Binder design against a halobacterial 5'-nucleotidase C-terminal domain

This site posed the problem of binding a surface where aromatic rings lie among acidic side chains and glycine-containing loops. A binder had to cover the rings while accommodating the charges and exposed backbone beside them. The target was a 5'-nucleotidase C-terminal domain-containing protein from Halobacteria, and the binder was a 65-residue minibinder. All structures and effects on binding described here were a model's predictions, and none was measured.

Target sequence: MVATVAEPIERTEVACFHGESRVGNFVADAYRWATDADVGLQNSGGIRSGPSLAGDVTVGDLISLIPFDEPLSIAKVTGRELRELFRQGEGSRLGFGEPDWWHAHLSGARIEYERATDTLTEATVGGEAIDPERTYRLALADYLLHSDDEFPAVGMDHRVETIRTQYEILADYARCEGIDPAVEGRVRHL

Starting binder sequence: RRKLTRDEILDFLFYNGVFNQSDVSEFKRFLRRQGFFKPSDIDEDELEEMWEKYLEERRYLRRHR

In the starting model, the binder's first helix reached target F17, R48, S49 and P67. Its second helix ran from target F68, E70 and Y143 toward F96, which also met the following binder loop. Each round modified the current lead, initially this starting design, and was compared with it.

Round 1 introduced I9V/D11W, and the predicted effect was strongly negative. Binder I9 had rested against target F96, and D11 had formed a salt bridge with target R48. The variant could not be placed reliably on the target. Shortening a hydrophobic side chain or removing the charge pair could each have been responsible.

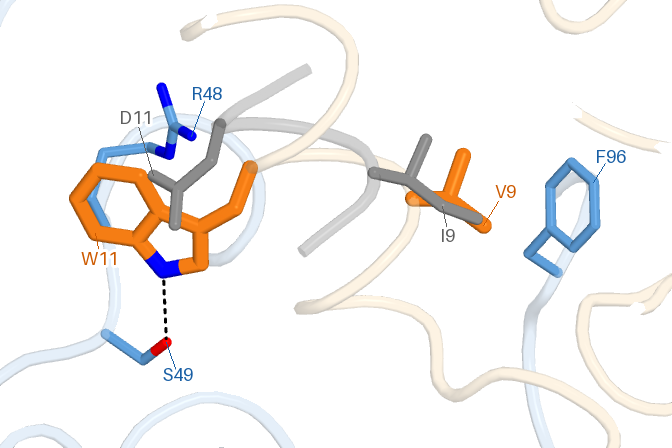
I9V/D11W near target R48, S49 and F96, with old side chains in gray, new ones in orange and target residues in blue. Here and below, any dashes link polar atoms that lie close in one sampled model; the text follows the consensus of the predictions, so the two can differ.

In round 2, S22Y was predicted to be advantageous. The binder's small serine had only grazed target E70 and Y143. Tyrosine lay against both, reached target H146 and hydrogen-bonded to it, while binder S25 gained contact with Y143. The ring probably filled space that serine left empty, with a hydroxyl suited to the polar surroundings. This variant became the current lead.

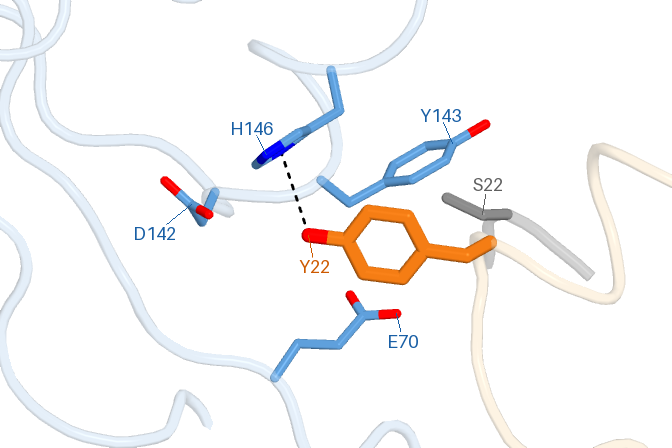
S22Y with target E70, D142, Y143 and H146.

K38R, in round 3, was predicted to be tolerated, with no clear gain. Like lysine, arginine in this binder loop lay along target G97 and E98. Either long, positive side chain apparently suited the acidic neighbor, and the lead kept K38.

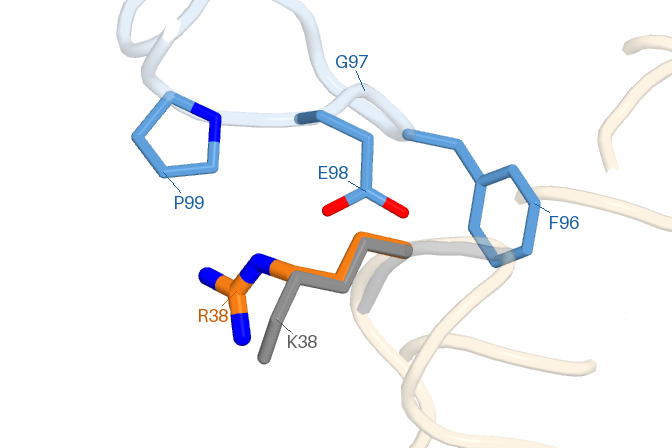
K38R beside target F96, G97, E98 and P99.

Round 4 paired N20Y/Q21I, which was predicted to be severely damaging. Binder N20 had been at the margin of the interface, but Q21 had hydrogen-bonded to target N43 and E70 while nestling against F68 and Y143. No trustworthy bound arrangement emerged, so the loss could not be assigned to either substitution.

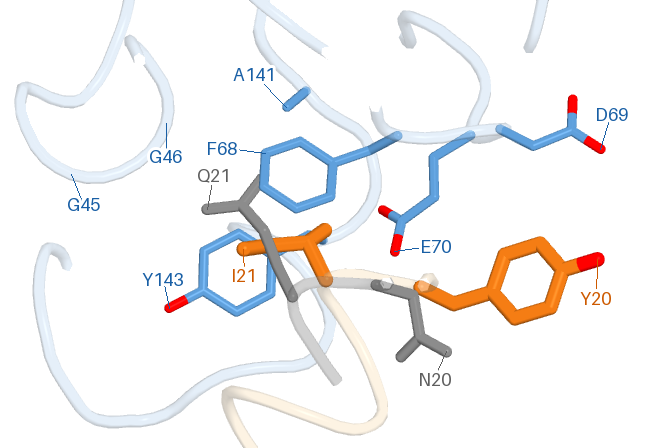
N20Y/Q21I near target F68, D69, E70 and Y143.

The predicted effect of R6V in round 5 was positive. Arginine in the binder's first helix had touched target F17 and W101 and hydrogen-bonded to the backbone of G45 and I47. Valine gave up those bonds, kept both aromatic contacts and added target E13. Elsewhere, binder L10 met target R48, and Y22 lost its hydrogen bond to H146. An uncharged side chain may have suited the aromatic patch better. The current lead now carried R6V/S22Y.

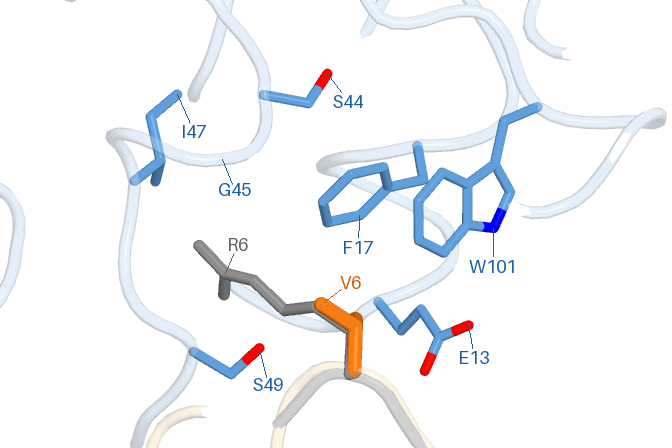
R6V with target E13, F17, G45, I47 and W101.

Round 6 tested D7S, and its predicted effect was negative. Binder D7 had hydrogen-bonded to target S49, although it sat near the like charge of E13. Serine removed that repulsion but made only glancing contact with the target. The lost bond may have mattered in this setting, though that did not establish a need for aspartate. D7 was retained.

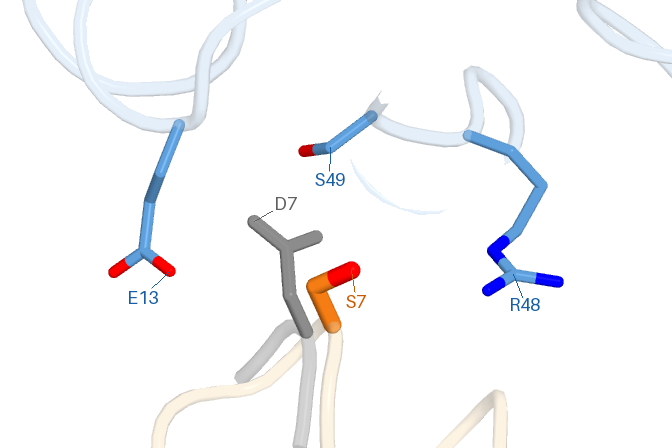
D7S near target E13, R48 and S49.

F19R/K28I, in round 7, was predicted to be damaging. Binder position 19 remained peripheral, and isoleucine at 28 touched target F96 as lysine had. Binder Y22 and R32 gained hydrogen bonds to target D142 and the G95 backbone, but binder F37, K38 and P39 lost their contacts with G97. That loosening may have contributed, although neither substitution could be singled out. Both were dropped.

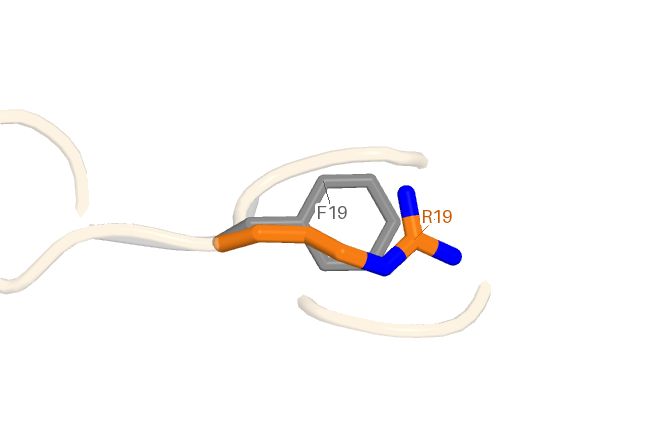
F19R, with no target residue close enough to be drawn.

For K38Q in round 8, the predicted effect was strongly negative. Glutamine hydrogen-bonded to target E98 but lost lysine's contact with G97, and the backbone hydrogen bond between binder F37 and G97 also disappeared. Since arginine had been tolerated here, a likely inference was that this position needed positive charge near E98, which a neutral hydrogen bond could not replace.

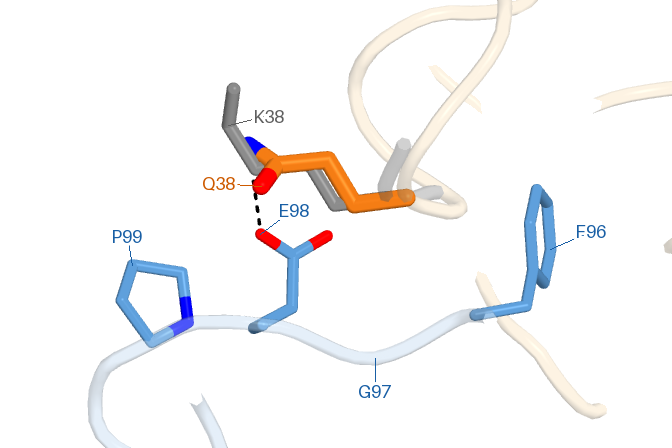
K38Q beside target F96, G97, E98 and P99.

Round 9 made S25P, predicted to be highly damaging. Proline kept serine's contact with target Y143 and added S147, while binder K28 gained a salt bridge to E150. However, binder Q21 lost its hydrogen bond to N43, and V6 lost contact with E13. Proline lacks the backbone hydrogen that helices use for bonding, so it may have distorted the binder's second helix.

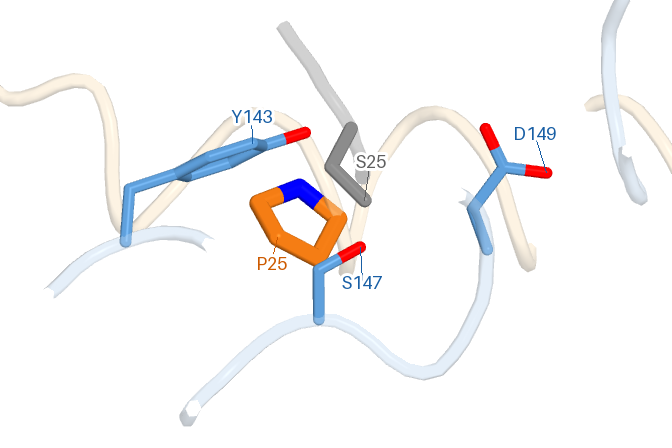
S25P with target Y143, S147 and D149.

Q21R followed in round 10, with a large negative predicted effect. Arginine kept glutamine's contacts with target F68, E70 and Y143, formed a salt bridge with E70 and hydrogen-bonded to Q166. Glutamine's hydrogen bonds to N43 and E70 were lost. Despite the attractive charge pair, the longer side chain may have fitted poorly here, and Q21 stayed.

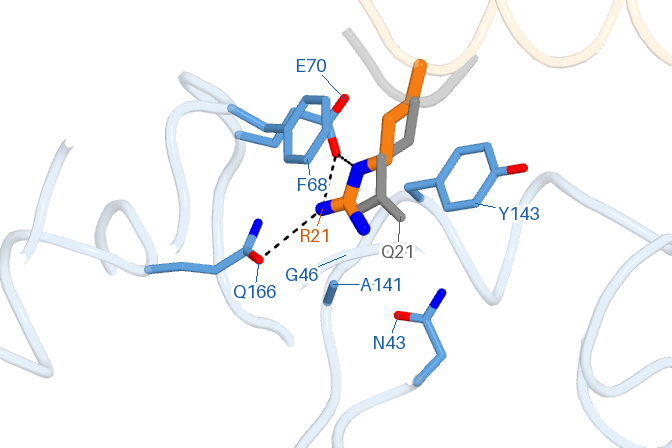
Q21R among target N43, F68, E70, Y143 and Q166.

In round 11, D7G/Q21V was predicted to be tolerated, leaving the lead unchanged. Glycine lost the hydrogen bond to target S49 along with the repulsion from E13. Valine preserved contact with target F68, E70 and Y143 without glutamine's hydrogen bonds. Binder V24 met F68 and S25 hydrogen-bonded to Y143, perhaps compensating, while the F37 backbone bond to target G97 was lost. None of the lost bonds was therefore indispensable, and fit at position 21 appeared more important than polarity.

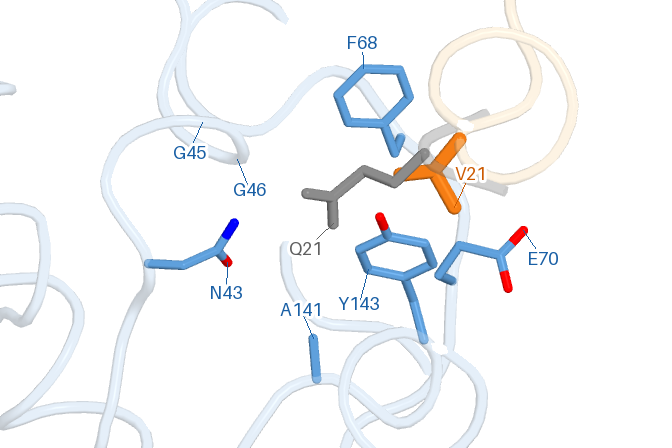
Q21V among target N43, F68, E70 and Y143.

Round 12 introduced L31F, which was predicted to be severely damaging. Leucine in the binder's second helix had sat against target F96, and with phenylalanine the model found no dependable binding mode. The larger, rigid ring may have crowded F96 or the binder's own core, but there were no reliable contacts to confirm this.

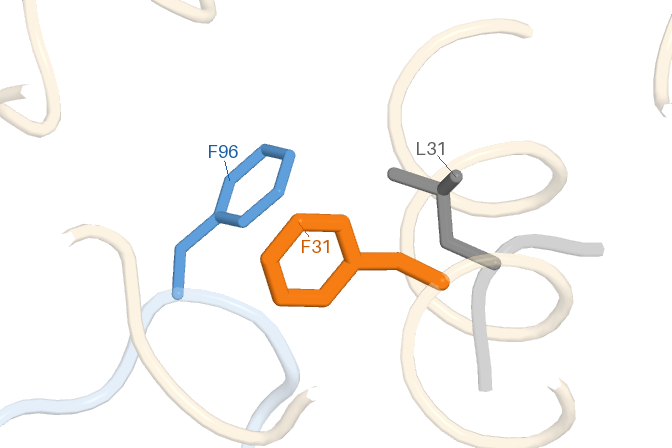
L31F near target F96.

The predicted effect of R29K in round 13 was neutral. The binder's salt bridge moved from target D149 to D148, and binder D7 gained one with R48. Adjacent aspartates seemed able to accommodate either basic side chain. R29 remained in the lead.

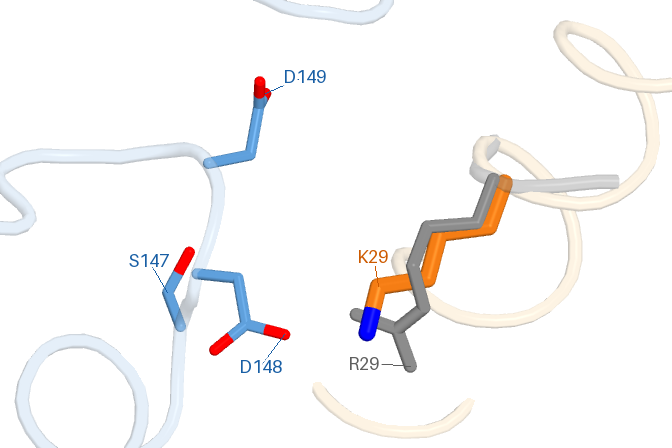
R29K with target S147, D148 and D149.

L31I/F37T was predicted to be damaging in round 14. Isoleucine still touched target F96, and threonine kept the backbone hydrogen bond to G97, so the contacts did not explain the decline. Both residues branch close to the backbone, which might have altered the binder's local shape. The pair was discarded.

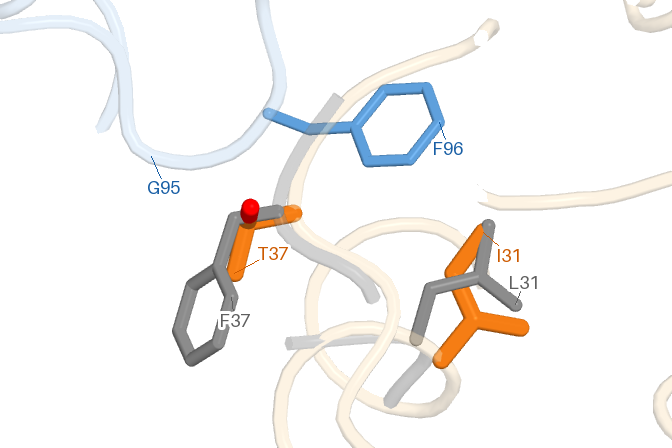
L31I/F37T near target G95 and F96.

Round 15 combined V6Y/F37H, and the predicted effect was positive. Tyrosine retained valine's contacts with target F17 and W101 but not E13, while histidine preserved the backbone bond to G97. Binder Y22 gained a hydrogen bond to target D142, and K28 gained a salt bridge to E150. A ring at position 6 plausibly complemented the aromatic patch, but neither substitution was tested alone. Both were carried forward.

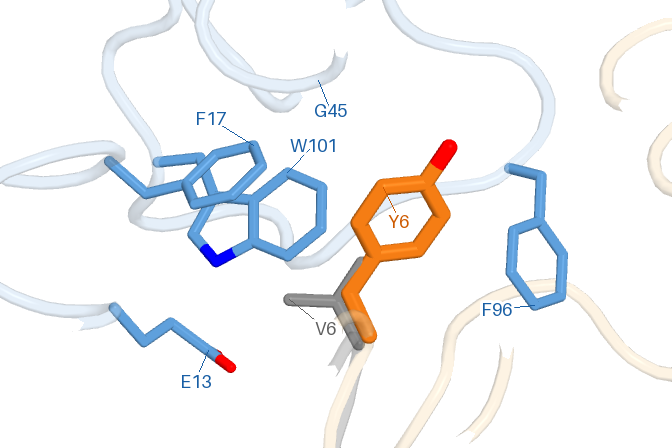
V6Y/F37H with target E13, F17, G45, F96 and W101.

The round 15 design was the best overall. It differed from the start by R6Y/S22Y/F37H, had a confidently modelled interface and was predicted to bind far better.

Final binder sequence: RRKLTYDEILDFLFYNGVFNQYDVSEFKRFLRRQGFHKPSDIDEDELEEMWEKYLEERRYLRRHR

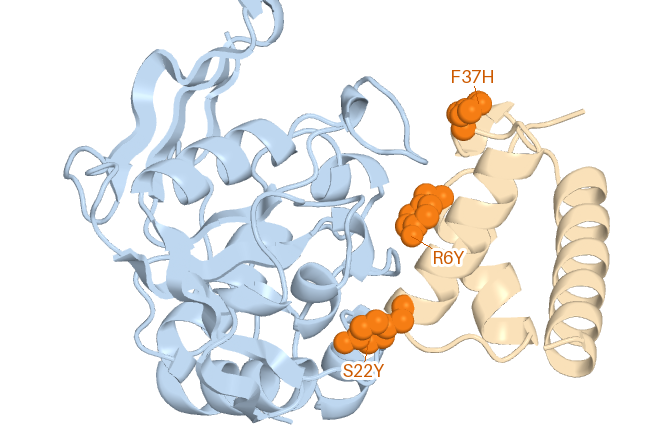
The final complex, with the target in pale blue, the binder in pale orange and side chains that differ from the start as orange spheres.

For this target, the predictions favored covering the aromatic surfaces with well-fitting side chains. Binder position 6 did best uncharged against target F17 and W101, and position 22 benefited from tyrosine beside Y143 and H146. Position 21 suited glutamine against F68, E70 and Y143, with valine tolerated alongside D7G. Binder I9, K28, L31 and P39 surrounded target F96, and leucine remained the preferred choice at 31. Basic residues suited position 38 near target E98 and position 29 near D148 and D149. The best design also kept binder F14 against P67 and F68, the D11 salt bridge to R48 and the backbone bond from position 37 to G97.

The predictions argued against arginine at binder position 21, proline at 25, phenylalanine at 31, glutamine at 38 and, less strongly, serine at 7. They favored new hydrogen bonds and salt bridges only where the side chain also appeared to fit its surroundings.